Biochemist: The target is the antitoxin HicB from Rothia: MQEIKATARKDGRWWLVDIPSLDSAGQAAKLDDVERAAQEVIELVTEQKPGSYRLLIDYIMPADIRVVWEGSKERDRKAREEQAIAARLARQTVQGLLGRGYNQKETAKLLGLSNQRVNQLTHS

The starting nanobody, numbered sequentially along its chain, is: QLQLVESGGGLVQAGGSMRLSCAASGSIFSFGMGWHRQAPGKQRELVAAIFFDEPRYDDSVKGRFTISRDNTKNTVYLQMNSLKVEDTAVYYCARLLSRSGRHAYWGQGTQVTVSS

Co-folded model of the target and the binder:
């Protein structure tokens, strides 16, 4: 089954629906109409019947905004990595103190943590 | 095949008005729609286009021509006022596949003749 790729980008109050392989474009008033608009353009230009092709739509944001969004995602990924490292080091600290003969109450006092938090780190 | 059929053309005196209609055999909602014209010995030119509800006009007709569309009737209109001899041409309704209007599916056309 043929796959036909479309791109959709907002242009003012409406969506421009572009189909590069057919050098053709259509329009949609709402996001929910983009798929239908692409289908109508494809079927006009190729004379294919509904259901004889697969439509793949790529929704495009402005490039400068995409860069900012990707930066946000990368910083979030790094923050999660740092939190995981901190948790590992906290577990190592608790296990190290217990291995040297400190009990959980003493360990909590030395680390400024609750007894409950030390217990969580012991069992994680 | 989707078809576009123009009507409303004819002979009109300079300064007069004329309304062109274009009936589509299928939906027009997903397309920009437009009117091109071709005068004898000249290239076909886009004179009016409408993308969604936003009309655009060539400078030579701005203020005199009004394009509109009725998506429920699959019909496009061109109201032409203050007609000039220079407006004499075959007028074509079009489904626009590009913003410039260079890639389009045209109807058969209707003759508009403006006499002095």
């Amino acid at each position: 089954m043929q796959e036909i790729k479309a791109t959709a980008r907002k242009d003012g109050r409406w969506w421009l629906v572009d189909i590069p392989s057919l050098d053709s474009a259509g329009q949609a008033a709402k996001l929910d109409d983009v798929e239908r608009a692409a289908q109508e353009v494809i079927e006009l230009v190729t004379e294919q019947k509904p259901g004889s092709y697969r439509l793949l739509i790529d929704y495009i944001m402005p490039a400068d905004i995409r860069v900012v969004w990707e930066g946000s995602k990368e910083r979030d990924r790094k923050a999660r990595e740092e939190q995981a490292i901190a948790a590992r080091l906290a577990r190592q600290t608790v296990q190290g103190l217990l291995g040297r003969g400190y009990n959980q109450k003493e360990t909590a006092k030395l680390l400024g943590l609750s007894n409950q938090r030390v217990n969580q780190l012991t069992h994680s | 095949q989707l078809q576009l059929v123009e009507s409303g053309g004819g002979l009109v005196q300079a300064g007069g008005s004329m309304r062109l209609s274009c009936a589509a055999s299928g939906s027009i909602f997903s397309f920009g729609m437009g009117w091109h014209r071709q005068a004898p010995g000249k290239q076909r030119e886009l004179v009016a286009a409408i993308f969604f509800d936003e009309p655009r006009y060539d400078d030579s007709v701005k203020g005199r021509f009004t394009i509109s569309r009725d998506n429920t009737k699959n019909t496009v209109y061109l109201q032409m006022n203050s007609l000039k001899v220079e407006d004499t041409a075959v007028y074509y309704c079009a489904r626009l596949l590009s913003r410039s209007g260079r890639h389009a599916y045209w109807g058969q056309g209707t003759q508009v003749t403006v006499s002095s």

Structural biologist: All structures and changes in binding here are computed predictions, not measurements.

Biochemist: What do Phe31Tyr in the binder's CDR1 and His103Ser in CDR3 do?

Structural biologist: The calculation strongly disfavors them. Phe31 lies against target Glu40, Val41 and Leu44 on a helix, while His103 hydrogen-bonds to the backbone of target Asp23. A hydroxyl may suit that largely nonpolar patch poorly, and serine may be too short, but no reliable pose emerges to show it.

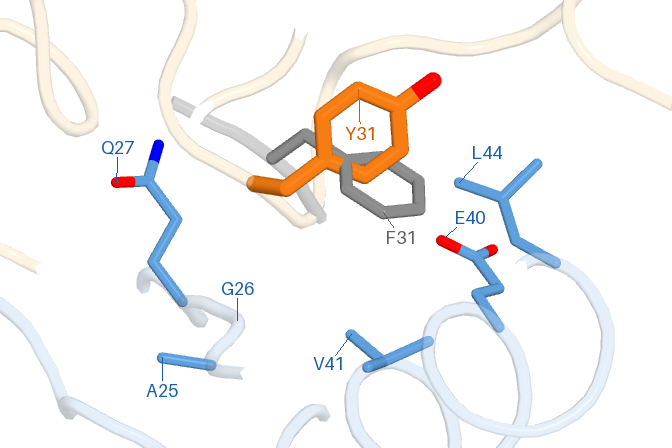
Phe31Tyr, with the old side chain gray, the new one orange, and target residues including Glu40, Val41 and Leu44 blue. Dashes in these pictures mark polar contacts in a single prediction; the discussion ignores those that don't recur across predictions.

Biochemist: What about Phe51Thr and Glu54Met in CDR2?

Structural biologist: The modelled interaction gets much weaker. Phe51 rests on target Trp14, which Glu54 only grazes. The mutant's placement is uncertain, though losing a ring beside tryptophan could be costly.

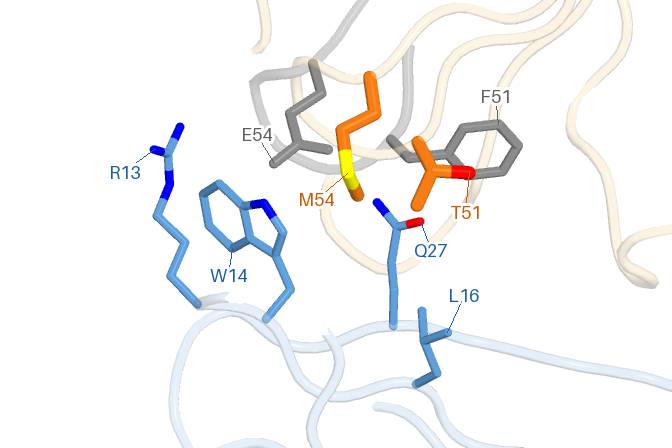
Phe51Thr and Glu54Met with target Arg13, Trp14, Leu16 and Gln27.

Biochemist: And Ile28Phe in CDR1 with Phe51Ile?

Structural biologist: That pair is predicted to be very harmful. Ile28 has no consistent target contact, and the new complex is too uncertain to read. Isoleucine keeps position 51 hydrophobic but lacks a flat face to offer target Trp14.

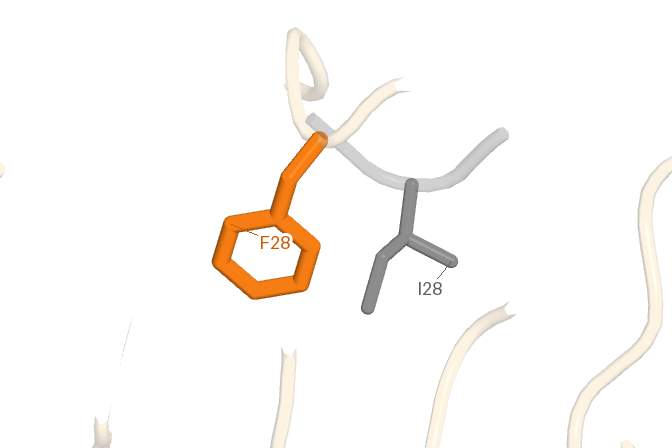
Ile28Phe, with no target residue near enough to draw.

Biochemist: How do Phe29Leu in CDR1 and Asp53Ser in CDR2 fare?

Structural biologist: The modelled interaction gets weaker. Position 29 keeps its backbone hydrogen bond to target Gln27 but leaves target Ala29, and serine gives up the salt bridge to target Arg13. Binder Glu54 also approaches the like-charged target Asp11. A new salt bridge from binder Arg99 to target Asp18 apparently fails to compensate.

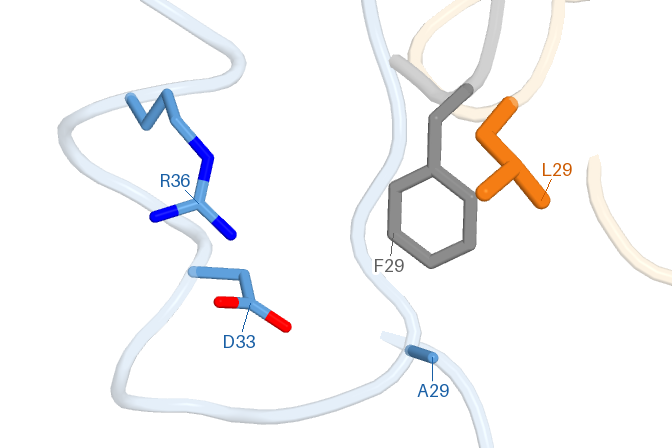
Phe29Leu with target Ala29, Asp33 and Arg36.

Biochemist: What happens with Ser30Tyr and Phe31Gly in CDR1?

Structural biologist: They are heavily disfavored by the calculation. Tyr30 keeps the backbone pairing with target Gln27, covers more of the helix, and hydrogen-bonds to target Arg36 instead of Glu40. Glycine, however, loses the ring's contacts with target Glu40, Val41 and Leu44, which may outweigh those gains.

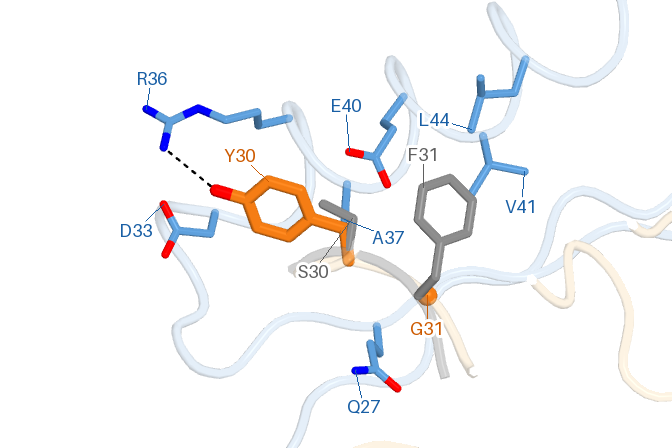
Ser30Tyr and Phe31Gly with target Gln27, Arg36, Glu40, Val41 and Leu44.

Biochemist: And His103Leu with Tyr105Val in CDR3?

Structural biologist: Predicted binding gets far weaker, with no dependable pose. Leucine's side chain cannot replace histidine's hydrogen bond to target Asp23, and valine may not reach target Leu44 as Tyr105 does.

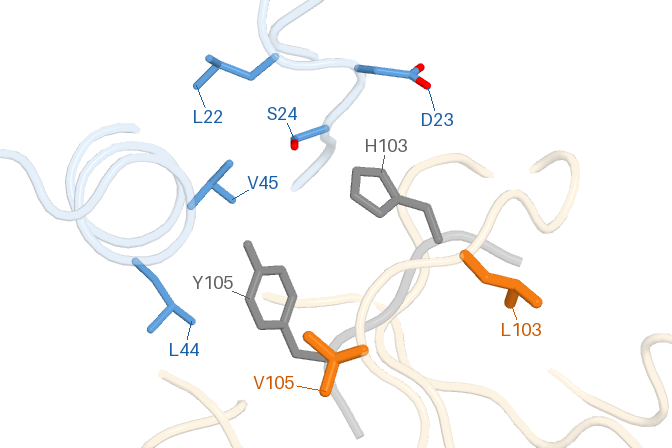
His103Leu and Tyr105Val with target Asp23, Ser24, Leu44 and Val45.

Biochemist: What about Ser30Asp with Arg95Leu in CDR3?

Structural biologist: The calculation strongly disfavors this design and cannot settle its placement. Ser30 hydrogen-bonds to target Glu40, so aspartate could bring two negative charges together. Arg95 only brushes target Leu44, but leucine also removes a positive charge.

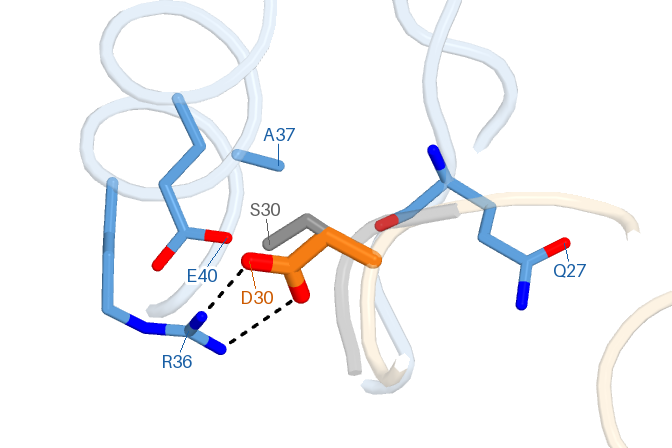
Ser30Asp with target Gln27, Arg36, Ala37 and Glu40.

Biochemist: How about Phe31Leu and His103Asn?

Structural biologist: Together they are predicted to be very harmful, so the starting sequence remains the best design so far. Leucine may cover target Val41 and Leu44 less well than a ring, while asparagine could still bond to target Asp23. There is no trustworthy pose to check either idea.

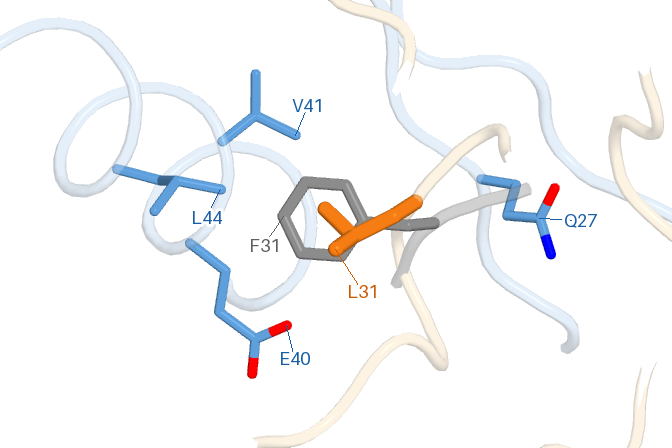
Phe31Leu with target Gln27, Glu40, Val41 and Leu44.

Biochemist: What do Phe29Met and, in CDR3, Arg99Lys do?

Structural biologist: The modelled interaction gets stronger, and both mutations carry forward. Met29 retains the backbone bond to target Gln27, and Lys99 the salt bridge to target Asp11, although they give up contact with target Ala29 and Trp14, respectively. Elsewhere, binder Phe52 reaches target Arg13, and framework Arg69 hydrogen-bonds to target Gln27. These mixed changes do not clearly explain the gain.

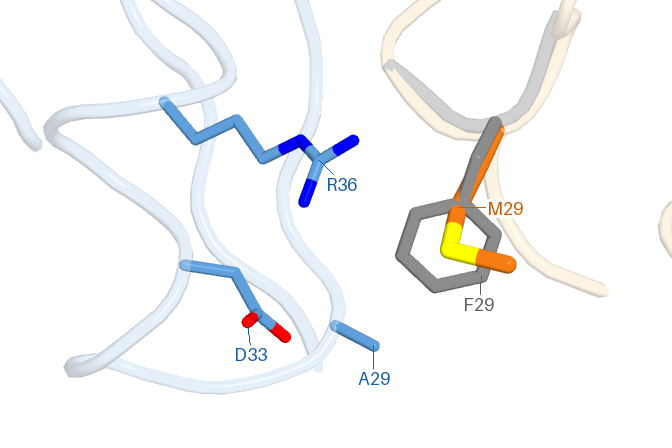
Phe29Met with target Ala29, Asp33 and Arg36.

Biochemist: On that background, what about Phe52Tyr in CDR2 with His103Asn?

Structural biologist: The calculation favors them, and both join the best design so far. Like phenylalanine, Tyr52 lies against target Arg13, Trp14 and Ala29, and Asn103 preserves the bond to target Asp23's backbone. The unchanged contacts leave the benefit unexplained. Asparagine's acceptability here hints that Phe31Leu is the liability in their earlier pairing, though the background differs.

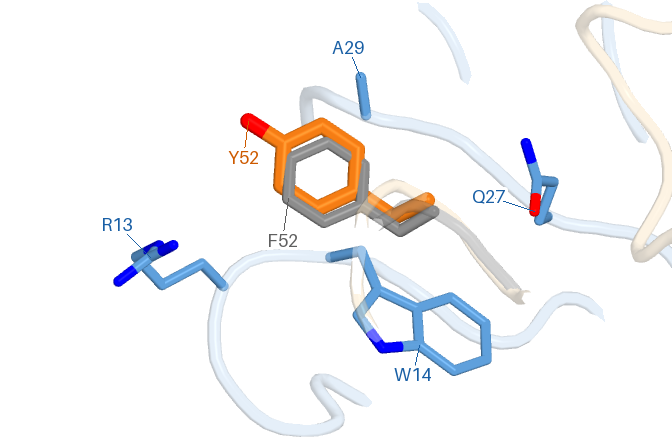
Phe52Tyr with target Arg13, Trp14, Gln27 and Ala29.

Biochemist: How do Met29Ser and Tyr52Leu compare?

Structural biologist: They are predicted to be harmful. Ser29 keeps the backbone bond to target Gln27. Leu52 stays on target Trp14 but trades Arg13 and Ala29 for Asp11 and Gln27. Binder Phe51 slips off target Trp14 and binder Asp53 loses its salt bridge, suggesting a less favorable seating of CDR2.

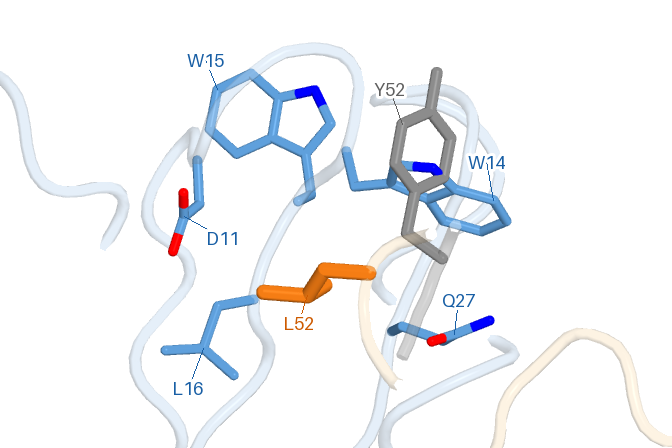
Tyr52Leu, with the old binder laid onto the new pose, beside target Asp11, Trp14 and Gln27.

Biochemist: And Phe51Ile with Tyr52Phe?

Structural biologist: The modelled interaction weakens sharply. Ile51 loses target Trp14 and only skims Gln27, while Phe52 shifts from target Arg13 and Ala29 toward Asp11, Trp15 and Leu16. Binder Glu54 and Arg69 lose hydrogen bonds to target Trp14 and Gln27, respectively. The ring at 51 may help position the loop, though neither mutation is isolated.

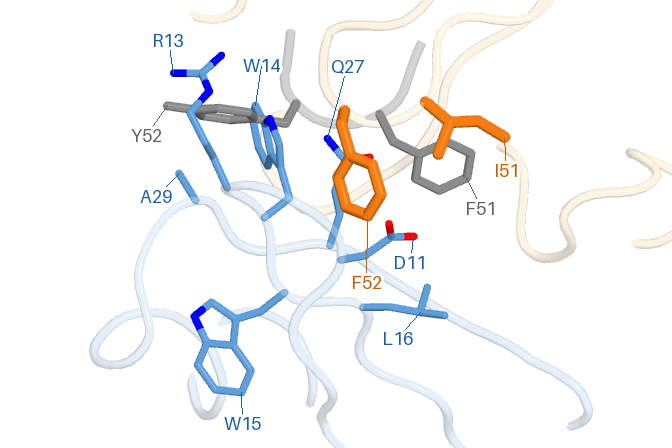
Tyr52Phe and Phe51Ile with target Asp11, Arg13, Trp14, Leu16 and Gln27.

Biochemist: What about Phe31Arg with Leu96Trp in CDR3?

Structural biologist: This design is strongly disfavored by the calculation, and its geometry is uncertain. Arginine might pair with target Glu40 but would bring charge beside Val41 and Leu44. Leu96 has only slight contact with target Ala25, and tryptophan may be too bulky there.

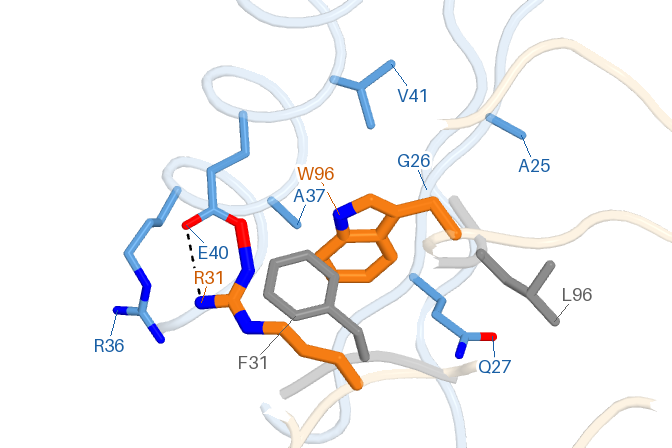
Phe31Arg and Leu96Trp, with the old binder laid onto the new pose, beside target Ala25, Gln27, Glu40 and Val41.

Biochemist: And Ser30Lys with Ser98Gly in CDR3?

Structural biologist: Predicted binding becomes much weaker, and no convincing arrangement emerges. Lysine may not fit where Ser30 meets target Ala37 and Glu40, despite its complementary charge. Ser98 hardly contacts target Ala25, but glycine could loosen the loop.

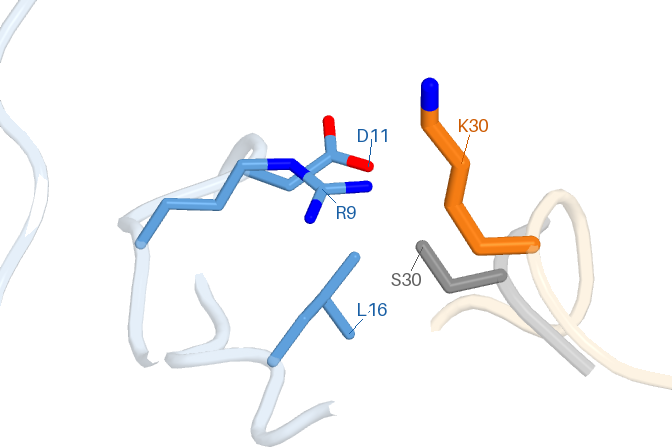
Ser30Lys, with the old binder laid onto the new pose, beside target Arg9, Asp11 and Leu16.

Biochemist: What happens with Ser30Tyr and Tyr52Val?

Structural biologist: They are predicted to be harmless but bring no clear gain, so neither is kept. Tyr30 retains the backbone pairing with target Gln27 and adds contact with Arg36, while losing the hydrogen bond to Glu40. Val52 leaves target Arg13 but holds Trp14 and Ala29. Gains and losses may cancel, and this time Tyr30 has Phe31 beside it.

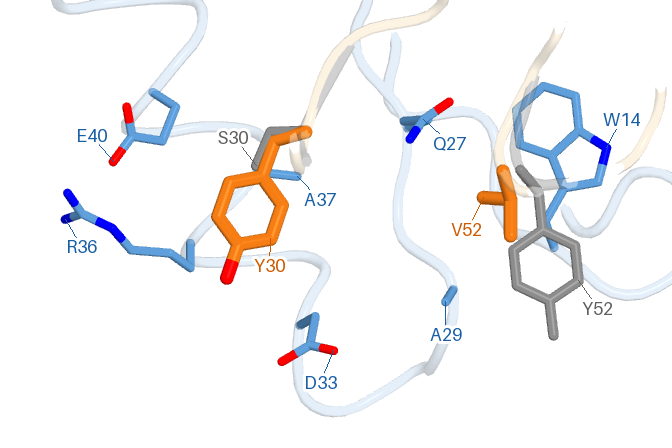
Ser30Tyr and Tyr52Val with target Trp14, Gln27, Ala29, Arg36 and Glu40.

Biochemist: How about Tyr52Phe with Leu97Tyr in CDR3?

Structural biologist: The calculation heavily disfavors the pair, leaving no reliable pose. Leu97 nestles against target Ser24 and Val45 and pairs backbones with Ala25, an arrangement a larger ring might disrupt. Position 52, beside target Trp14, also loses its hydroxyl.

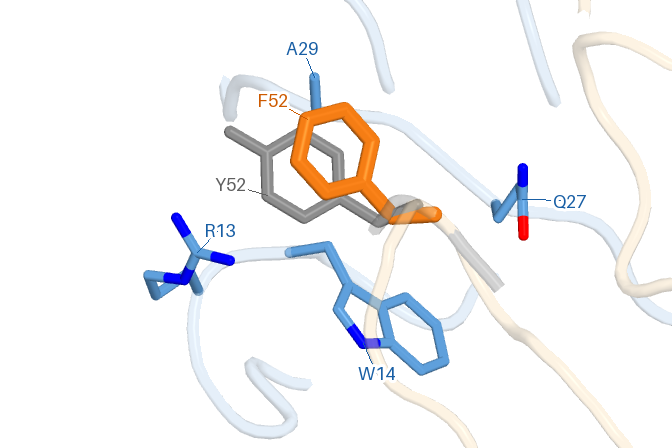
Tyr52Phe with target Arg13, Trp14, Gln27 and Ala29.

Biochemist: Which design is best overall?

Structural biologist: The one carrying Phe29Met, Phe52Tyr, Arg99Lys and His103Asn, whose modelled interaction is far stronger than the starting design's: QLQLVESGGGLVQAGGSMRLSCAASGSIMSFGMGWHRQAPGKQRELVAAIFYDEPRYDDSVKGRFTISRDNTKNTVYLQMNSLKVEDTAVYYCARLLSKSGRNAYWGQGTQVTVSS

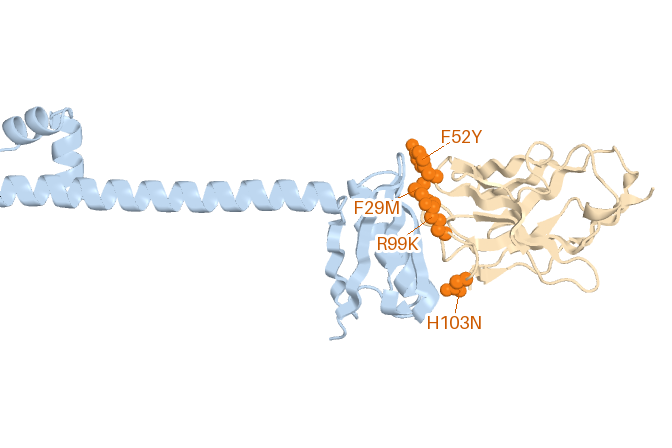
The final complex, with the target pale blue, the binder pale orange, and side chains that differ from the start as orange spheres.

Biochemist: What does this target want from a binder?

Structural biologist: The predictions favor backbone pairing from binder Ser30 and Leu97 to the target strand at Gln27 and Ala25, flanked by hydrophobic contacts. On one side, binder Phe31 and Tyr105 cover the target helix around Leu44. On the other, binder Phe51 and Tyr52 meet target Trp14. Around these, the favored design has an acid at 53 for target Arg13, bases at 99 and 102 for target Asp11 and Asp23, and a hydrogen-bonding side chain at 103 for Asp23's backbone.

Position 29 need not be aromatic, and tyrosine at 30 is tolerated alongside valine at 52. The predictions disfavor designs that replace Phe31 or Phe51, put charge at 30, enlarge Leu97, or remove the acid at 53. Because the mutations all come in pairs, these preferences for single positions remain inferences.